# Editing a minibinder against a bacterial DUF4878 domain-containing protein

Target sequence: MKIRVFHYLKSLTLTALILACGVRNDPREIADAFCYRYLIELNQAGALEISNGLAADKLRKEIESLKGSARAFEDGEREFHSLKPFIDFSLKARTDNDAEHVAFAYHITIEPRQGSGKMHREILVNTTRTEGRWLVSNYTFEQ

Starting binder: MSSSRKRLVREAVAIILKIFVIFYPEDDDDPSEDLQELLAAFLEAAERALKDDSDDSFEEFLDIFEELFRAMARRRSR

In silico complex, binder last:
């Protein structure tokens, strides 16, 4: 009994600490989280949670566009990866415009699981400090 | 077709729609007619795979899914 209770308490504490140490205090961590949610998880709602301004407007439009086709899909990509392409991103550049505005350029590769044809894209992610929190305020694909 | 195969078809449709919306936004004024035709064929193949529930319809679906990704990669490379 005591060992099992102690184990559960450790698990709950670790989970709470991870969430409390969250993504909102550092612009690089926010930009990385945005790219992971938006590009790797293909999760507009998850990306929207850490966005404002133009980024939020773009994500809301995408979510609305997808509702018209929603009958065919569910938010379940986390369970099945057999058809999802290999998507990866890496930081290419960081520009500190000022203490409240930092931009991050990422290189993106997209590779199908089968066959050939590797696609290269670049995304610029703008972060802005708003009311003490870093959020993604805009994003644009280059080229 | 098992419930896992139907889930796979629905997941693939969700993935393709999201990738298309993310990487081929509306501000791309002239999306390829070939890419639009492939997307339409893919959606029709998905409907057939769900309705017919056969090995042949599922294999056709997977073939079109792979072809669609190949076409998307080719467009951005050159």
């Amino acid at each position: 009994m005591k060992i099992r209770v102690f184990h559960y308490l450790k698990s709950l504490t670790l989970t709470a600490l991870i969430l409390a140490c969250g993504v909102r205090n550092d612009p690089r961590e926010i930009a990385d989280a945005f790219c992971y949610r938006y590009l790797i998880e293909l999760n507009q709602a998850g990306a929207l949670e850490i966005s404002n301004g133009l980024a939020a407007d773009k994500l809301r439009k995408e979510i609305e566009s997808l509702k018209g086709s929603a009958r065919a899909f569910e938010d379940g990509e986390r369970e099945f990866h057999s058809l999802k392409p290999f998507i990866d991103f890496s930081l290419k550049a960081r520009t500190d415009n000022d203490a409240e505005h930092v931009a991050f350029a990422y290189h993106i590769t997209i590779e199908p699981r089968q066959g050939s044809g590797k696609m290269h894209r670049e995304i610029l992610v703008n972060t802005t400090r708003t009311e003490g929190r870093w959020l993604v305020s805009n994003y644009t694909f280059e080229q | 077709m098992s419930s896992s195969r139907k889930r796979l078809v629905r997941e693939a449709v969700a993935i393709i729609l999201k990738i298309f919306v993310i990487f081929y936004p509306e501000d791309d004024d002239d999306p390829s007619e070939d890419l639009q035709e492939l997307l339409a064929a893919f959606l029709e193949a998905a409907e057939r795979a769900l309705k017919d529930d056969s090995d042949d319809s599922f294999e056709e679906f997977l073939d079109i899914f792979e072809e669609l990704f190949r076409a998307m990669a080719r467009r951005r490379s050159r």

Every structure and binding effect described here is inferred by computation, not observed in an experiment.

## Mutant 1

What do S4→R and E11→Y in binder helix 1 do alongside F65→Y in helix 3?

Prediction: A large gain, and all three edits are kept. Binder R4 adds a salt bridge to target E79. Where E11 only grazed the target, Y11 lies against its F73, G76, F80, L83 and K84 and hydrogen-bonds to E77. Binder Y65 keeps its packing on target L83 and adds a hydrogen bond to that residue's backbone. Any of these could contribute.

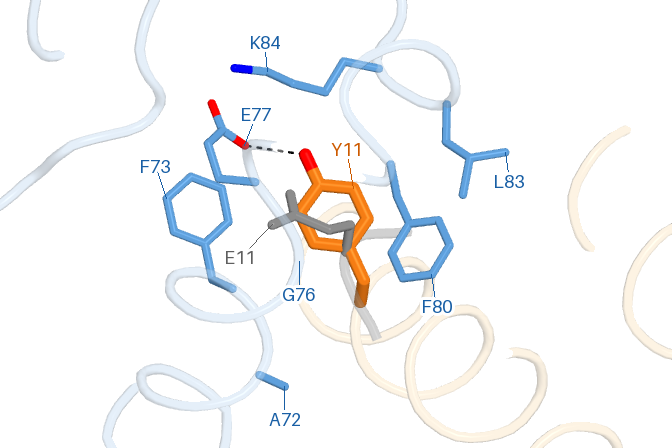
E11→Y near target F73, E77 and F80, with the old side chain gray, the new one orange and target residues blue. Throughout, dashed lines are the polar contacts of just the one model drawn; the text follows the consensus of the predictions, so the two can differ.

## Mutant 2

How does K18→L in helix 1 compare with the best design so far?

Prediction: It is expected to hurt badly and is dropped. Leucine still touches target L42 and F73, but gives up lysine's packing on L66 and hydrogen bonds to Q44 and the L42 backbone. Leaving those polar groups without a binder partner probably explains the loss.

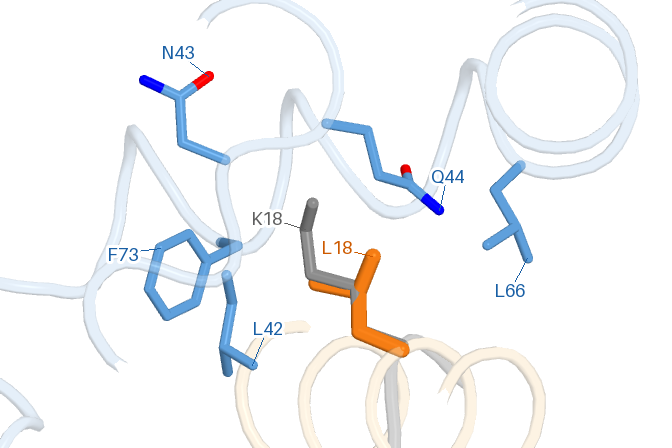
K18→L beside target L42, Q44, L66 and F73.

## Mutant 3

What follows from R7→K, L17→I and I22→L, all in helix 1?

Prediction: Binding is predicted to diminish, so none stays. Binder K7 retains the salt bridge to target E79, and I17 settles against target L66. Binder L22 trades target L42 for L39, while its neighbor F23 loses target L39 and F141. This reshuffling singles out no culprit.

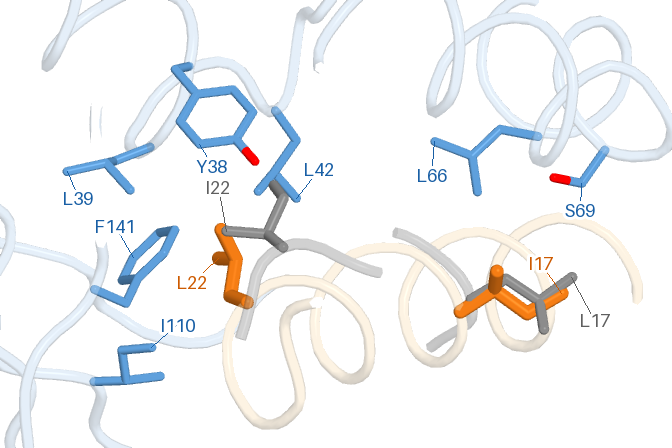
I22→L and L17→I near target Y38, L39, L42 and L66.

## Mutant 4

What about V21→R and I22→F in helix 1, with D27→E in the following loop?

Prediction: No clear change, and the set is left behind. The larger F22 gains target L39, F141 and a backbone hydrogen bond to R121, but binder F23 loses those same contacts, suggesting an even exchange. Binder R21 keeps target E62 but loses L66, and E27 merely brushes target K61.

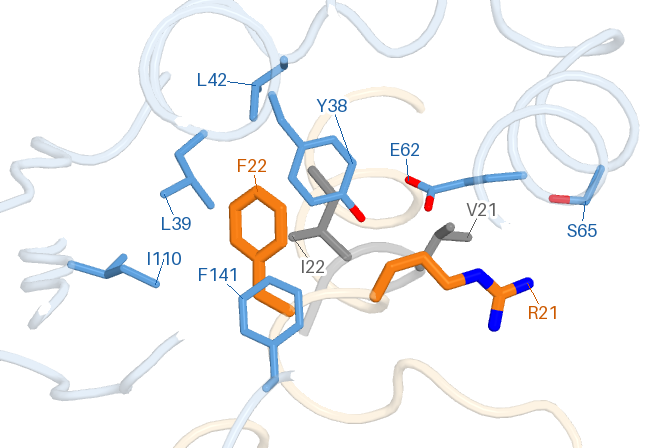
I22→F and V21→R near target Y38, L39, E62 and F141.

## Mutant 5

Does A73→L in helix 3 make a difference?

Prediction: Binding should stay about level, so alanine remains. Leucine reaches target P112 and M119 instead of G117, but the extra hydrophobic contact brings no evident benefit.

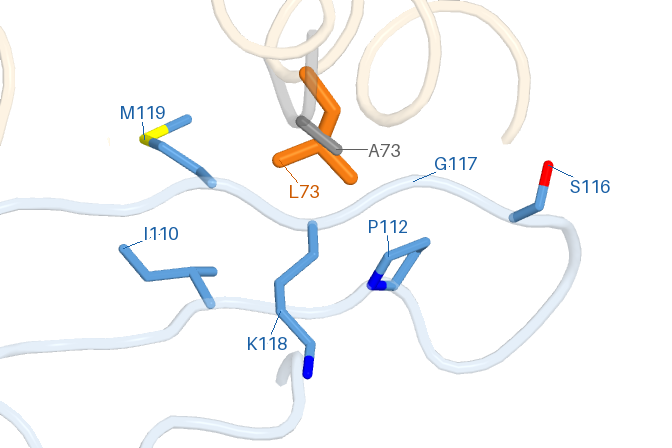
A73→L beside target P112, G117 and M119.

## Mutant 6

What is the effect of E66→S in helix 3?

Prediction: Essentially none, and the edit is not adopted. Both side chains only skim target Q114, so there is probably little to lose.

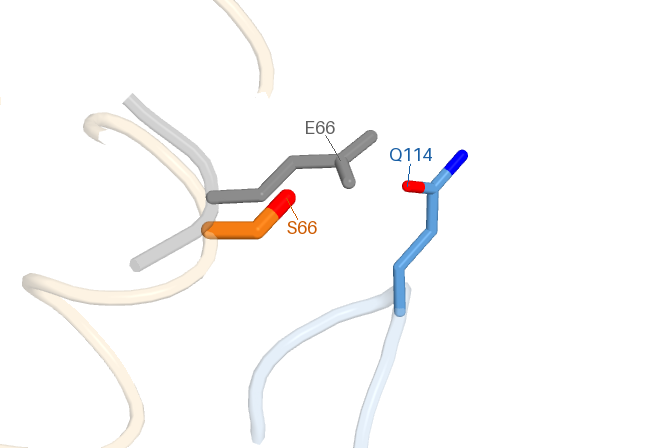
E66→S near target Q114.

## Mutant 7

How does R76→H, late in helix 3, fare?

Prediction: It is predicted to boost binding, and this becomes the best design so far. Arginine placed a positive charge near target R121. The mostly neutral histidine packs on target M119, and its backbone hydrogen-bonds to that of target H120. Relief from repulsion plausibly helps, though contacts along binder helix 1 shift too.

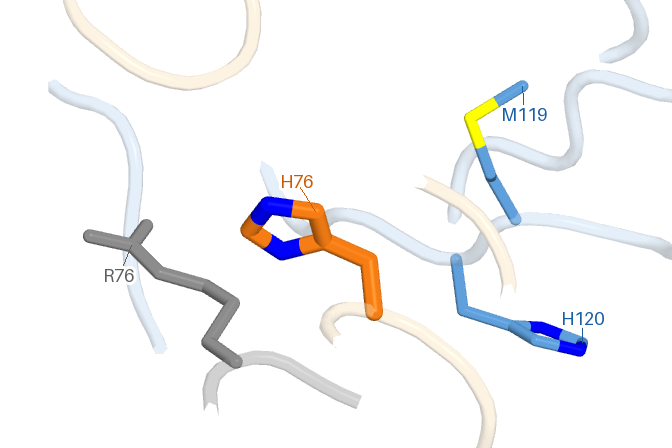
R76→H near target M119 and H120, with the old binder laid onto the new pose.

## Mutant 8

What happens when A14→Y and V21→R in helix 1 join A73→V in helix 3?

Prediction: The trio is expected to help and is carried forward. Alanine at 14 touched only target F73. Tyrosine also covers L66, S69 and A70, and takes over binder K18's hydrogen bonds to target Q44 and the L42 backbone. Binder R21 hydrogen-bonds to target S65, while V73 extends from target G117 to P112, S116 and M119. Y14 is an appealing explanation, but its effect is not isolated.

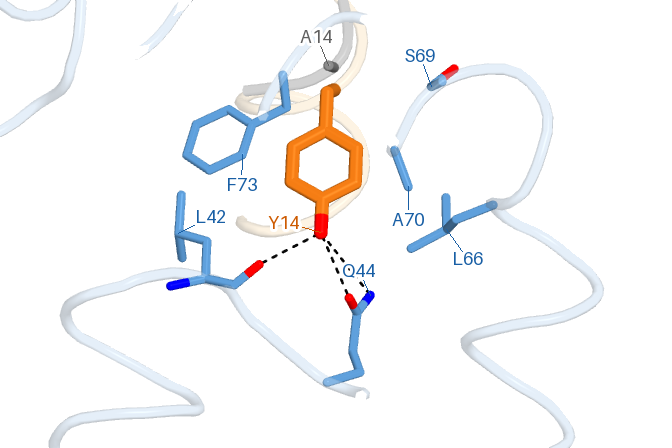
A14→Y among target L42, Q44, L66, S69 and F73.

## Mutant 9

Where do K18→F in helix 1, S32→P in a loop and R70→Q in helix 3 lead?

Prediction: To a loss, and they are discarded. Binder K18 now has a salt bridge to target E62, which phenylalanine gives up as it turns toward target Y38 and L39. Binder R21 picks up that bridge but loses its bond to target S65. Binder positions 32 and 70 make little or no contact before or after, leaving the cause uncertain.

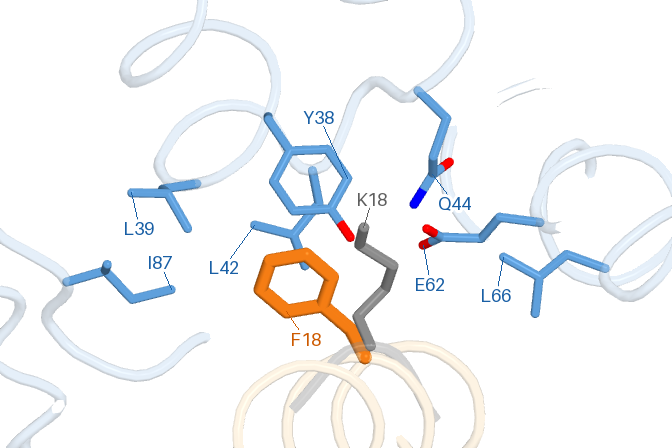
K18→F near target Y38, L39, L42 and E62.

## Mutant 10

Does V13→I in helix 1 alter the picture?

Prediction: Binding looks unchanged, so valine stays. It hardly reaches target S69, and isoleucine finds no lasting contact, suggesting a position outside the main interface.

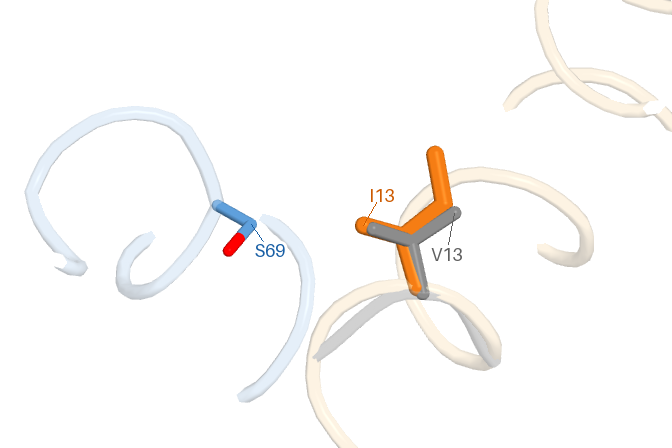
V13→I near target S69.

## Mutant 11

What if K18→F comes with E66→N and M72→L in helix 3?

Prediction: This mutant roughly matches the best design so far and does not replace it. Binder F18 again swaps target Q44, E62 and L66 for Y38 and L39, while binder N66 and L72 keep touching target Q114 and M119, respectively. K18→F therefore need not explain the loss in mutant 9. Lysine may be more dispensable now that Y14 supplies its former hydrogen bonds.

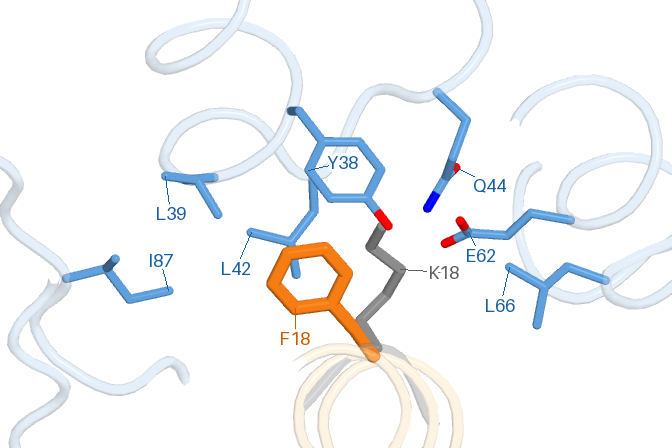
K18→F beside target Y38, L39, Q44 and L66.

## Mutant 12

How does the binder respond to E66→A?

Prediction: With no appreciable change, so glutamate is retained. Even alanine's methyl group touches target Q114, implying that this contact needs neither length nor charge.

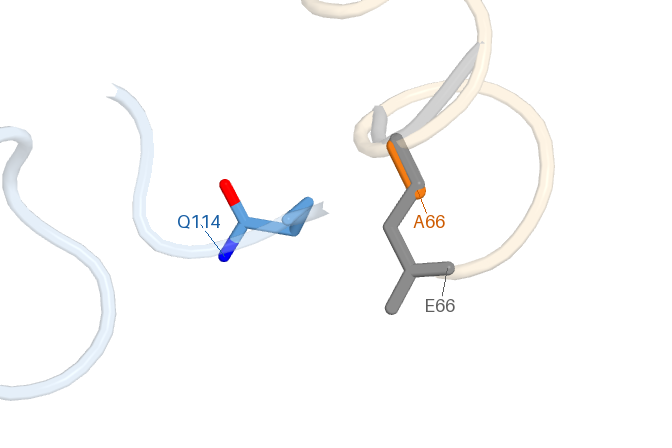
E66→A beside target Q114.

## Mutant 13

What comes of Y11→D in helix 1, P25→T in the next loop and M72→Y in helix 3?

Prediction: A large loss, and the edits are rejected. No reliable bound arrangement emerges, so new contacts cannot be read. The replaced binder residues had packed on the target's F73 to L83 stretch, F141 and M119, respectively. Trading a broad ring for a negative charge near target E77 and E79 is a plausible cause, but the other edits may share the blame.

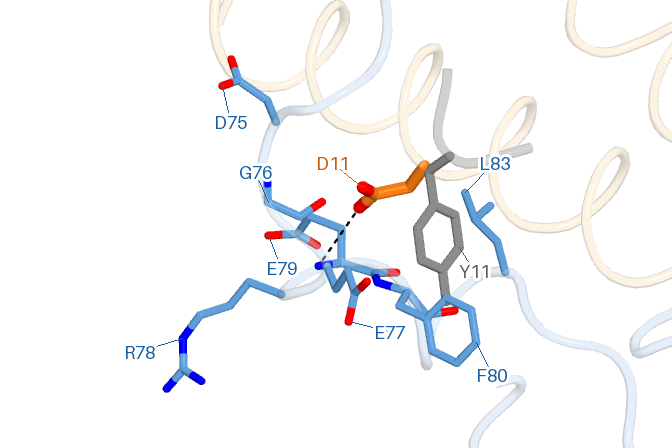
Y11→D near target E77, E79, F80 and L83.

## Mutant 14

How do F23→Y in helix 1, F69→I in helix 3 and S77→G in the tail perform?

Prediction: They are expected to hurt and are not kept. Binder Y23 gains a hydrogen bond to the backbone of target H120 but loses I110. The smaller I69 holds target P112 while losing P85 and M119, and binder position 77 stays peripheral. Reduced hydrophobic packing may outweigh the added bond.

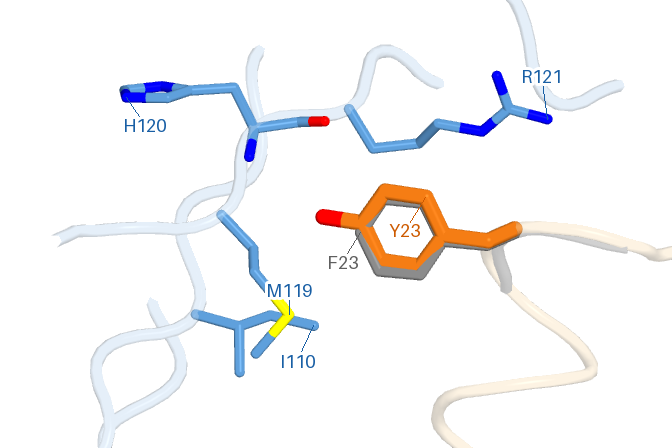
F23→Y near target I110, M119, H120 and R121.

## Mutant 15

What does E66→N do by itself?

Prediction: It is about neutral and is passed over. Asparagine rests on target Q114 as glutamate does, in line with the tolerance of serine and alanine here.

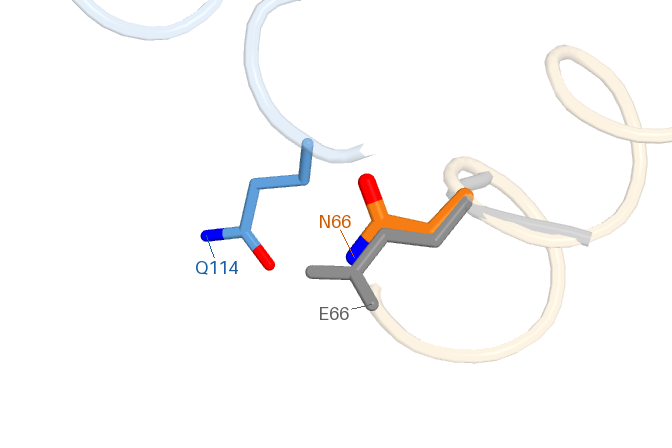
E66→N next to target Q114.

## Mutant 16

Does A41→R in helix 2 matter?

Prediction: Binding holds steady, and alanine is left in place. Neither residue makes lasting contact with the target, which likely explains the indifference.

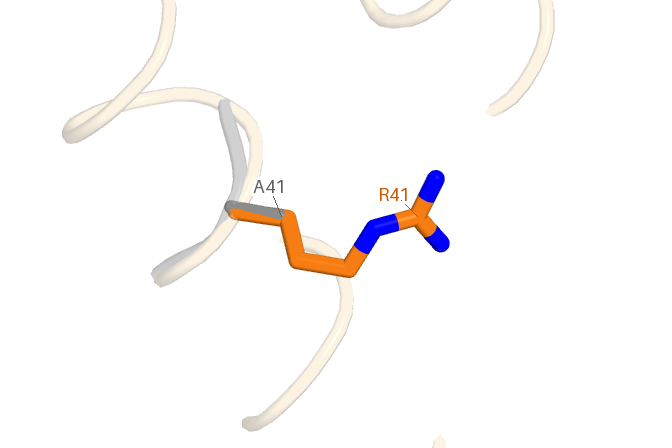
A41→R, with no target residue close enough to draw.

## What the target wants from a binder

Mutant 8 is the best design overall, a large predicted gain over the start with a confidently modelled interface. It carries S4→R, E11→Y, A14→Y, V21→R, F65→Y, A73→V and R76→H.

Final binder: MSSRRKRLVRYAVYIILKIFRIFYPEDDDDPSEDLQELLAAFLEAAERALKDDSDDSFEEFLDIYEELFRAMVRRHSR

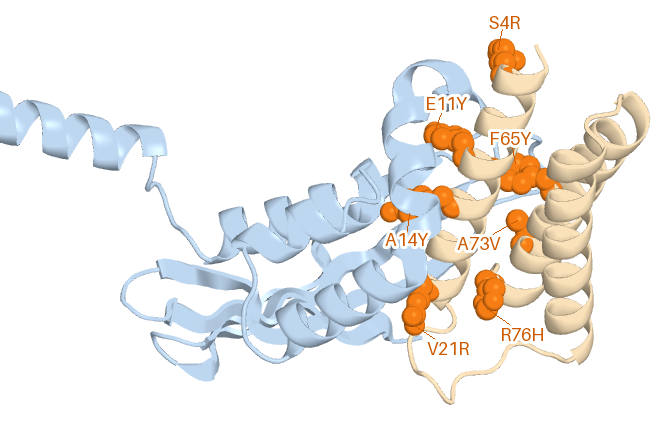
The final complex, with the target pale blue, the binder pale orange and side chains that differ from the start as orange spheres.

Along binder helix 1, the predictions favor tyrosines at 11 and 14, which pack on the target's helices while hydrogen-bonding to its E77, Q44 and L42 backbone. Positive side chains at binder 4 and 7 suit target E79, and those at 18 and 21 suit the area around target E62. Binder I22 and F23 supply hydrophobic cover for target I110 and its surroundings.

In helix 3, the favored design places Y65 by the backbone of target L83, F69 and V73 against target P112 and M119, and H76 beside target H120. Binder positions 13, 41 and 66 appear indifferent to the substitutions tried.

The predictions argue against a positive charge at binder 76, near target R121, and against leaving target Q44 and the L42 backbone without a hydrogen-bond partner. More tentatively, since these edits came in groups, they disfavor an acidic residue at binder 11 and thinner hydrophobic packing at 23 and 69.